The target is an ArsR/SmtB family transcription factor from Haloferula chungangensis.

Target sequence: MSASASSPTPFKGLPLAQVLPAISSPVRCAILRELAKGESLPNVELARRLRTTPSAISKHFSVLYRQRVVSFKHGRYVIASGLLSDDRQSINFGCLLIRLNHRK

Starting binder sequence: MKEMKKRLEKLVKKYVPDMPEKNQKRYVKIAYDLLKVMDDNGIEVPEESYPDLHEVVFNKFAKKVGLSKKAKKKYHAPLAEAFMELLLN

The two are predicted to dock like this:
Amino acid sequence: MSASASSPTPFKGLPLAQVLPAISSPVRCAILRELAKGESLPNVELARRLRTTPSAISKHFSVLYRQRVVSFKHGRYVIASGLLSDDRQSINFGCLLIRLNHRK
Amino acid sequence: MKEMKKRLEKLVKKYVPDMPEKNQKRYVKIAYDLLKVMDDNGIEVPEESYPDLHEVVFNKFAKKVGLSKKAKKKYHAPLAEAFMELLLN
């Protein structure tokens, strides 16, 4: 029953210097907000919404993957296990937190 | 946030008055732009991570203006003081 293959859970010691540049991109934050909804959008649709190309979306996912922000499961990217809050309103890296509903 | 930029300008001048004004302004711009991106995107850094946040700012600043190793050693601590005073007050 458990398909638990994912990146290691970040600890509070995760380097801010590595995480912050990866997530301080408006495009990458927008990608994370879409993933937090539980929607699995094709790169073409993400590219359309974010006014960029599907290949650029793939590069953004690679950046997020290398920094352990997302995992690759069953052919798609998801937020790494243990980072997304139960209410889907925040992503917590220990060293920093992203409020996903901050637009208000 | 604009008020924050002006406060940081005053703090930087207070702590590193001997730094050329153009470098003082460059530091302020880098710090402010990062803080604005964080605010715009809902990124929050807890107080215990503020020293690490300053390391991101300082390293970007040092690289951008091409600080020597000696200048980095001279200005790191007083700029960190200015940055911390901004965030904690």

All structures and binding effects described here are computed predictions, and none has been measured.

Problem. Say we engineer Met38Leu into the binder's second helix. Is the prediction a gain, a loss, or no real change in binding?

Solution. No real change. Methionine and leucine both only graze target Leu20, so one hydrophobic side chain seems to serve as well as the other. The starting design remains the parent.

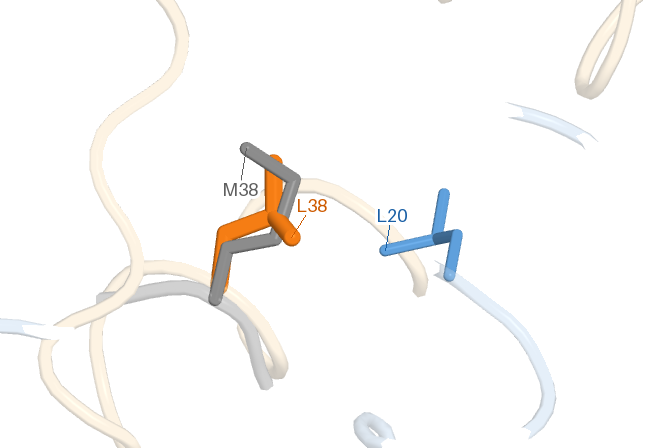
Met38Leu beside target Leu20, with the old side chain gray, the new one orange and target residues blue. These views use one predicted model apiece and draw its polar contacts as dashes; the text goes by what most predictions agree on, which may be fewer bonds.

Problem. Can I order Glu48Gln with Ser49Gln, in the third helix, without worrying about losing binding?

Solution. Yes, binding is predicted to improve. Ser49 hydrogen-bonds to the backbone of target Cys95, whereas the longer Gln49 packs against that residue. Position 48 makes no lasting contact either way. The new packing may explain the gain, but neither substitution is tested alone. This variant becomes the parent.

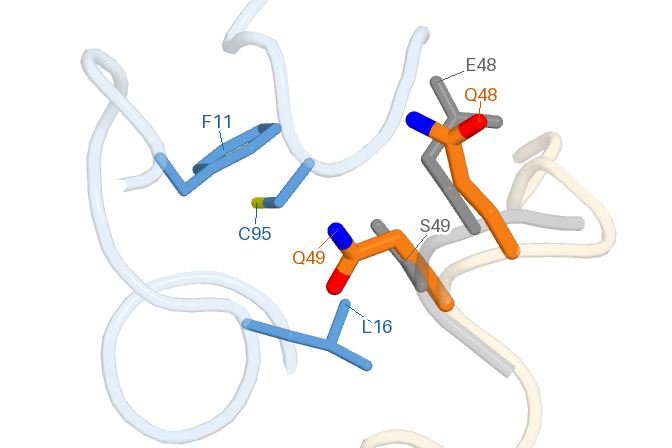
Glu48Gln and Ser49Gln with target Phe11, Leu16 and Cys95.

Problem. Is predicted binding diminished in the Asp39Ser, Gly42Ile variant?

Solution. Yes, it is diminished. Position 39, in the second helix, loses its backbone hydrogen bond to target His102. In the following loop, Ile42 keeps glycine's backbone bond to target Arg99 and adds packing there. The lost bond could be responsible, or the loop may need glycine's flexibility. The parent stays.

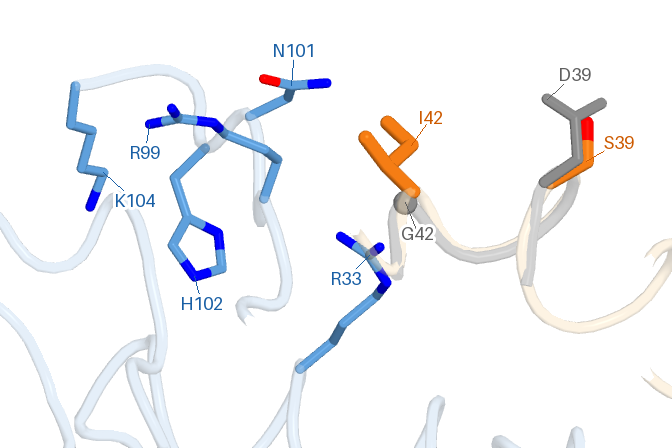
Asp39Ser and Gly42Ile near target Arg99 and His102.

Problem. Suppose we introduce Met1Phe, Ile43Leu, Glu44Lys and Pro46Ala together. What happens to modelled binding?

Solution. It falls sharply, and the variant cannot be placed reliably on the target. In the parent, Met1 has no stable contact, but the other three line the interface loop. Ile43 packs against target Ile23 and Leu96, and Pro46 against target Cys95. Glu44 pairs its backbone with target Leu97 and forms a salt bridge with target Arg99. Lysine could repel that arginine, though no single substitution can be blamed. All four are dropped.

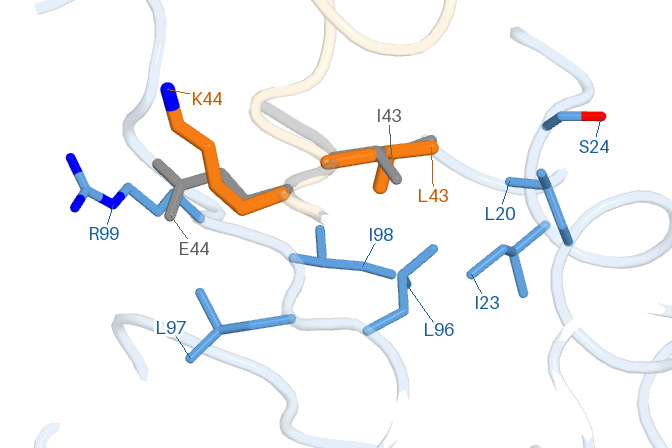
Ile43Leu and Glu44Lys with target Ile23, Leu96, Leu97 and Arg99.

Problem. Can I order the loop substitutions Val45Lys and Pro46Phe and expect to keep binding?

Solution. No, a large drop is predicted. Val45 lightly touches target Leu16, Cys95 and Leu96, while Lys45 finds no lasting partner. Phe46 extends proline's packing from target Cys95 to Leu96. A charge beside this hydrophobic patch, or the loss of proline's rigidity, may outweigh the extra contact. The parent is retained.

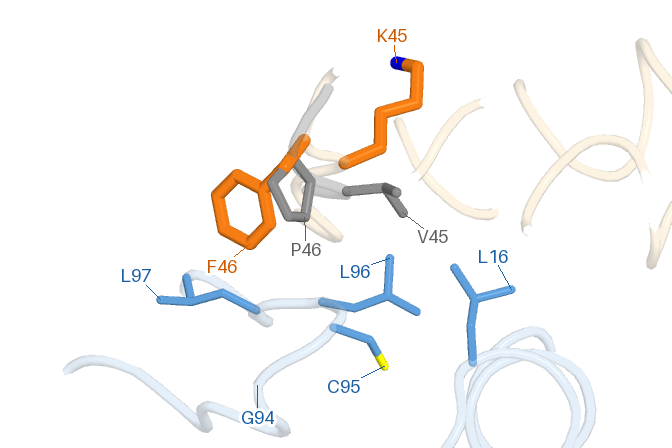
Val45Lys and Pro46Phe with target Leu16, Cys95 and Leu96.

Problem. Does Leu34Gln, in the second helix, diminish predicted binding?

Solution. No, it enhances it. Glutamine preserves leucine's packing on target Leu20 and adds a hydrogen bond to target Ser24. Its methylene groups and amide tip seem to suit this boundary between hydrophobic and polar surface. Binder Met38 and Val56 also settle against target Leu20, and binder Val45 against target Leu96. Gln34 is carried forward.

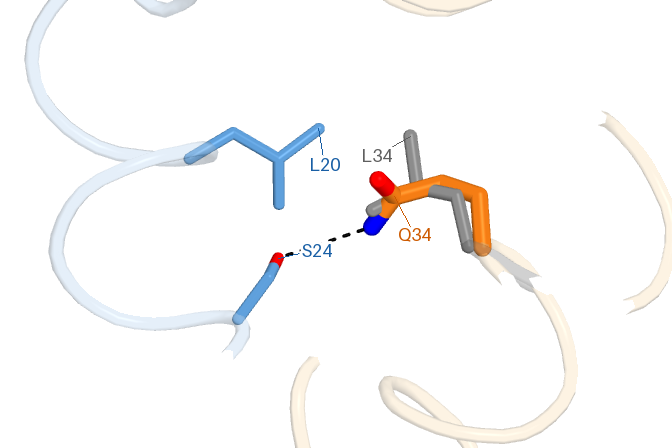
Leu34Gln with target Leu20 and Ser24.

Problem. Say we engineer Ile43Val into the loop. Should we expect gain, loss, or no real change?

Solution. A large predicted loss. Valine still packs against target Ile23 and Leu96, but binder Pro46 loses its packing on target Cys95. Being one carbon shorter, valine may fill the hydrophobic site less well and shift the loop, although the contacts only partly explain so large an effect. Ile43 stays.

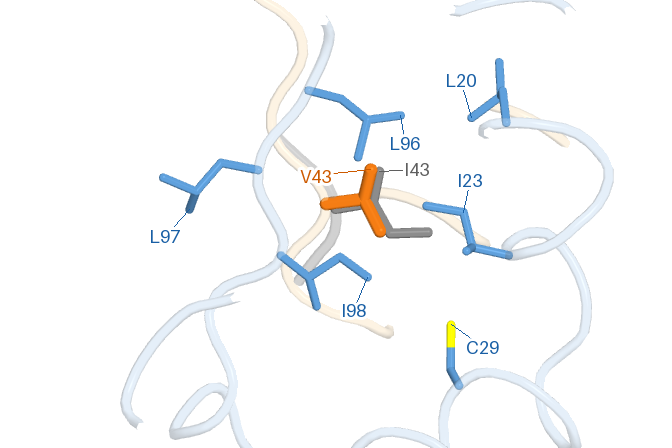
Ile43Val among target Leu20, Ile23, Leu96 and Ile98.

Problem. Can I order Ile43Val together with Gln49Ala without risking binding?

Solution. No, modelled binding drops steeply. Val43 keeps isoleucine's partners, and binder Pro46 again loses its packing on target Cys95. Where Gln49 packs on that cysteine, the small Ala49 only brushes it and target Leu16. Ile43Val alone produces a large loss, so alanine's own effect is unclear. Neither is kept.

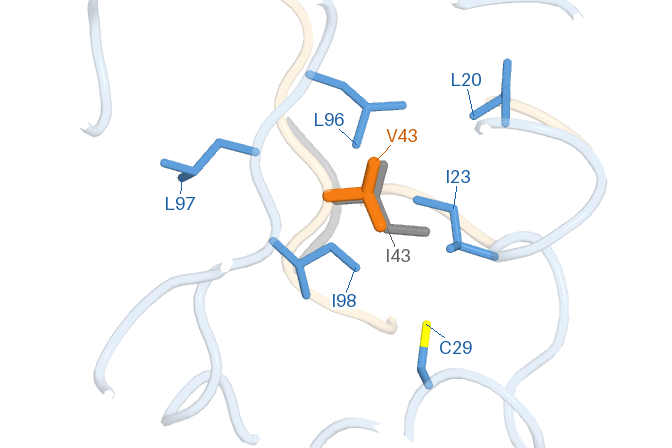
Ile43Val with target Ile23 and Leu96.

Problem. Is computed binding diminished in the Val37Thr, Ile43Leu variant?

Solution. Yes, greatly. In the second helix, Val37 packs against target Ser24 and Pro26, while the more polar threonine retains only Ser24. Leu43 keeps target Ile23 but trades Leu96 for Ile98, and binder Val45 also loses target Leu96. Leucine's different branching may unsettle the loop, but threonine could contribute too. The parent is unchanged.

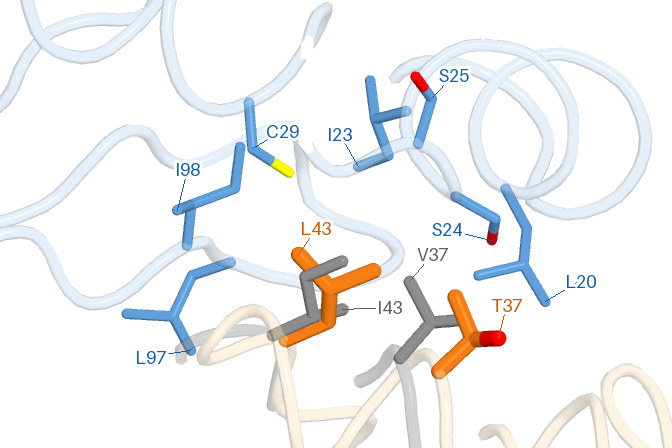
Val37Thr and Ile43Leu with target Ile23, Ser24 and Ile98.

Problem. Suppose we put Glu44Ile into the loop. Does predicted binding rise, fall or hold?

Solution. It holds. The salt bridge to target Arg99 disappears, but isoleucine still packs against that arginine and keeps the backbone hydrogen bond to target Leu97. This suggests that pairing with the target's strand matters more here than negative charge. With no clear gain, Glu44 remains.

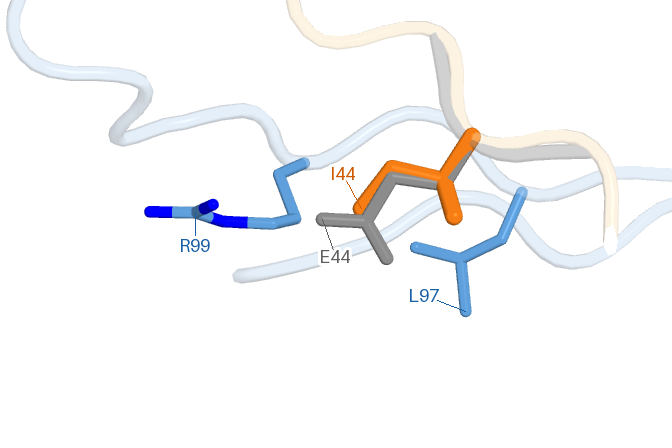
Glu44Ile with target Leu97 and Arg99.

Problem. Can I order Met38Glu with Val45Ala and count on keeping binding?

Solution. No, predicted binding falls steeply, and no trustworthy bound arrangement emerges. In the parent, Met38 packs against target Leu20, and Val45 against target Leu16 and Leu96. Placing a charge at one hydrophobic contact while shrinking another plausibly undermines the patch, though their shares cannot be separated. Both are discarded.

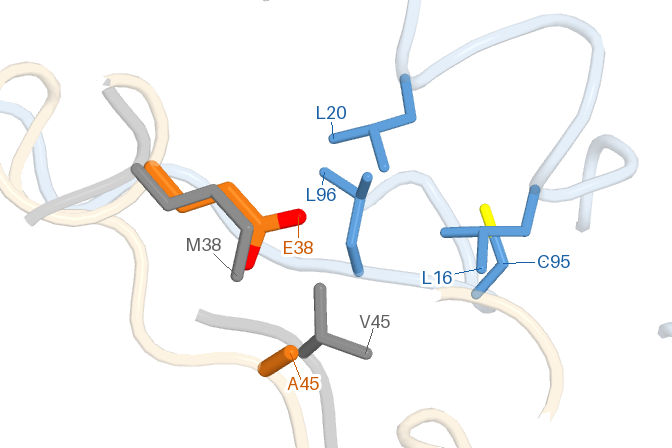
Met38Glu and Val45Ala, overlaid on the parent's pose, with target Leu16, Leu20 and Leu96.

Problem. Is modelled binding diminished by Asn41Glu, at the end of the second helix?

Solution. No, it is enhanced. Glutamate retains asparagine's packing on target Cys29 and its backbone hydrogen bond to target Arg33. It adds a salt bridge to that arginine and packing on target Pro26, while binder Asp40 gains contact with target Lys104. A longer, negative side chain appears to suit this positive neighborhood. This variant is the new parent.

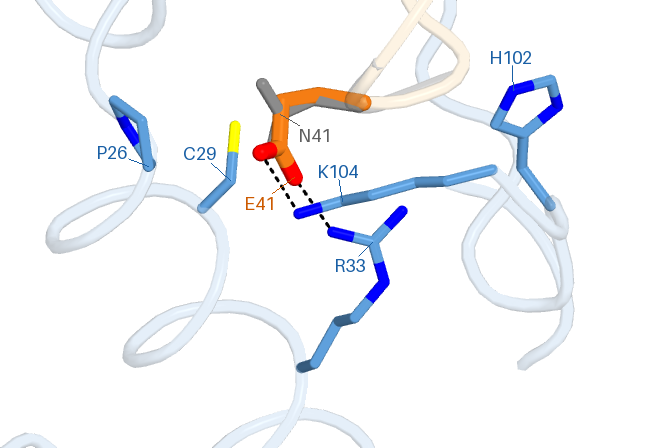
Asn41Glu with target Pro26, Cys29 and Arg33.

Problem. Say we engineer Pro46Leu into the loop. Is a gain, a loss, or no real change predicted?

Solution. A loss. In this parent, proline lightly touches target Cys95 and Leu96, and leucine grazes only Cys95. So small a contact difference explains little, and proline's value may lie in holding the loop's shape. Pro46 is retained.

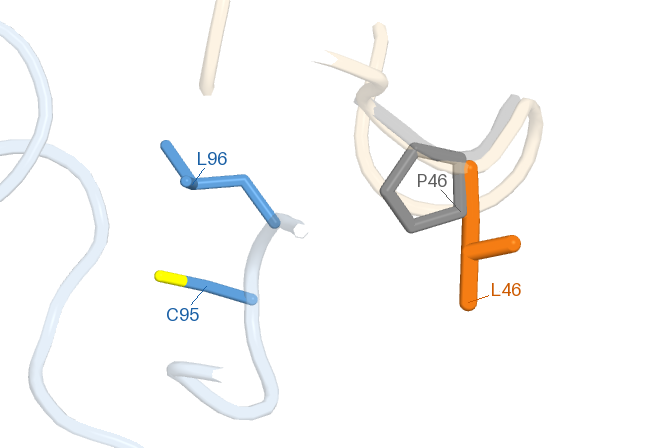
Pro46Leu with target Cys95 and Leu96.

Problem. Can I order Val37Ile without worrying about losing binding?

Solution. Yes, binding is expected to hold steady. Valine packs against target Ser24, and isoleucine also reaches target Ser25 and Pro26. Binder Glu41 meanwhile loses its contact with that proline, so the changes may offset each other. The parent stays.

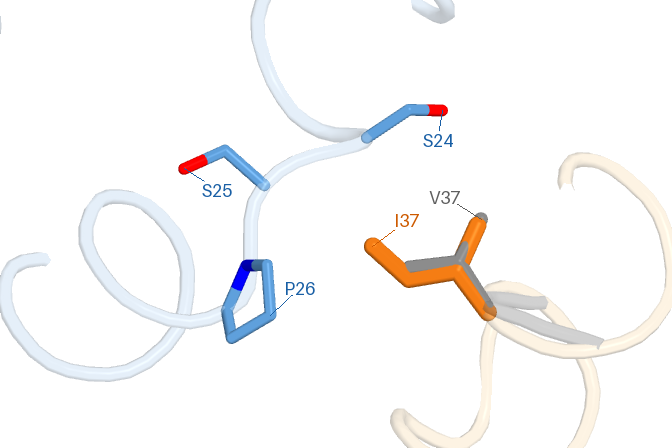
Val37Ile with target Ser24, Ser25 and Pro26.

Problem. Is predicted binding diminished when Val37Ile is combined with Asp39Arg, Leu53Met and Glu55Asn?

Solution. No, it improves. Ile37 again spreads across target Ser24, Ser25 and Pro26, and Arg39 keeps aspartate's backbone bond to target His102. In the third helix, Met53 packs against target Leu20, which leucine only skims, while position 55 has no stable contact before or after. Binder Gln49 gains target Leu16, and binder Val56 gains target Pro21. Flexible methionine may seat this helix more closely, but its effect is not isolated. All four substitutions enter the parent.

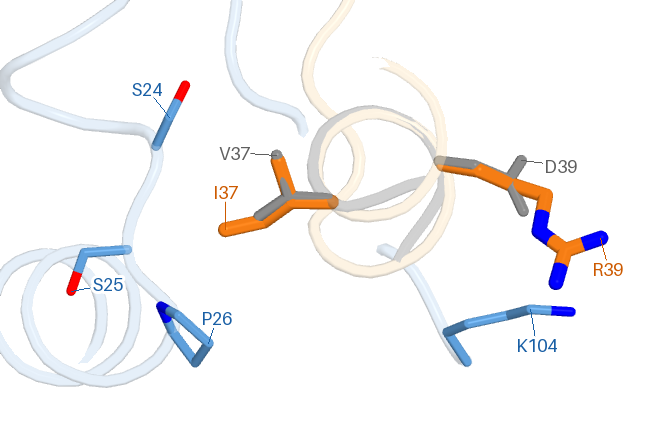
Val37Ile and Asp39Arg with target Ser24, Ser25, Pro26 and Lys104.

Problem. Suppose we now introduce Ile37Val. Does computed binding gain, lose, or stay level?

Solution. It stays level. Valine gives up target Ser25 but still packs against target Ser24 and Pro26. The two side chains perform alike in both backgrounds, suggesting that the preceding gain comes from among the other three substitutions. The parent keeps Ile37.

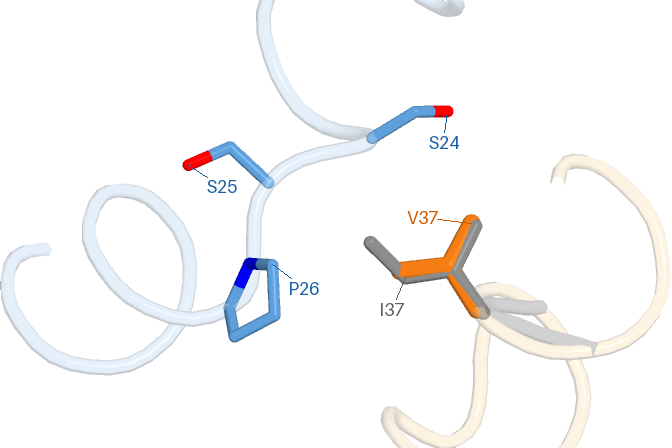
Ile37Val with target Ser24, Ser25 and Pro26.

The best design overall carries Leu34Gln, Val37Ile, Asp39Arg, Asn41Glu, Glu48Gln, Ser49Gln, Leu53Met and Glu55Asn. It is predicted to bind far better than the starting design, and its interface is modelled with confidence.

Final binder sequence: MKEMKKRLEKLVKKYVPDMPEKNQKRYVKIAYDQLKIMRDEGIEVPEQQYPDMHNVVFNKFAKKVGLSKKAKKKYHAPLAEAFMELLLN

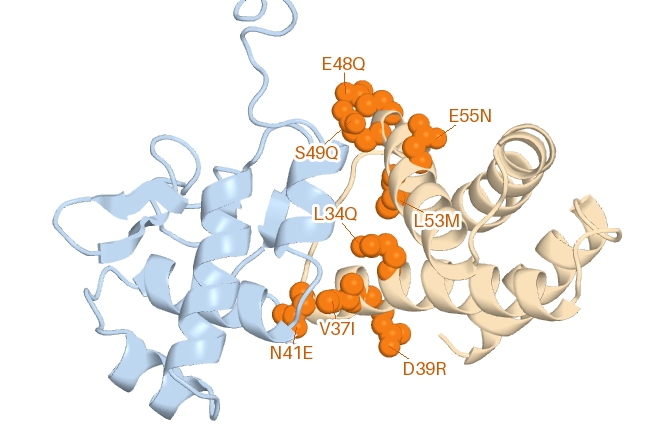
The final complex, with the target pale blue, the binder pale orange and side chains that differ from the start as orange spheres.

For this target, the predictions favor a binder loop that pairs its backbone with target Leu97 and Arg99, through positions 44 and 42, and covers the neighboring hydrophobic surface. In that loop they favor isoleucine at 43 against target Ile23 and Leu96, and proline at 46 beside target Cys95. Valine at 45 and glycine at 42 also look worth keeping, though they are replaced only in combinations. Position 44 accepts glutamate or isoleucine.

On the binder's helices, the predictions favor glutamine at 34, reaching target Leu20 and Ser24, and glutamate at 41, facing target Arg33. Valine or isoleucine suits 37, and methionine or leucine suits 38. With less certainty, they support Gln49, Met53 and Val56 along the target surface that includes Leu16 and Leu20. They argue against shortening Ile43 or replacing Pro46 and, more tentatively, against placing charges at 38 or 45, beside the target's leucines.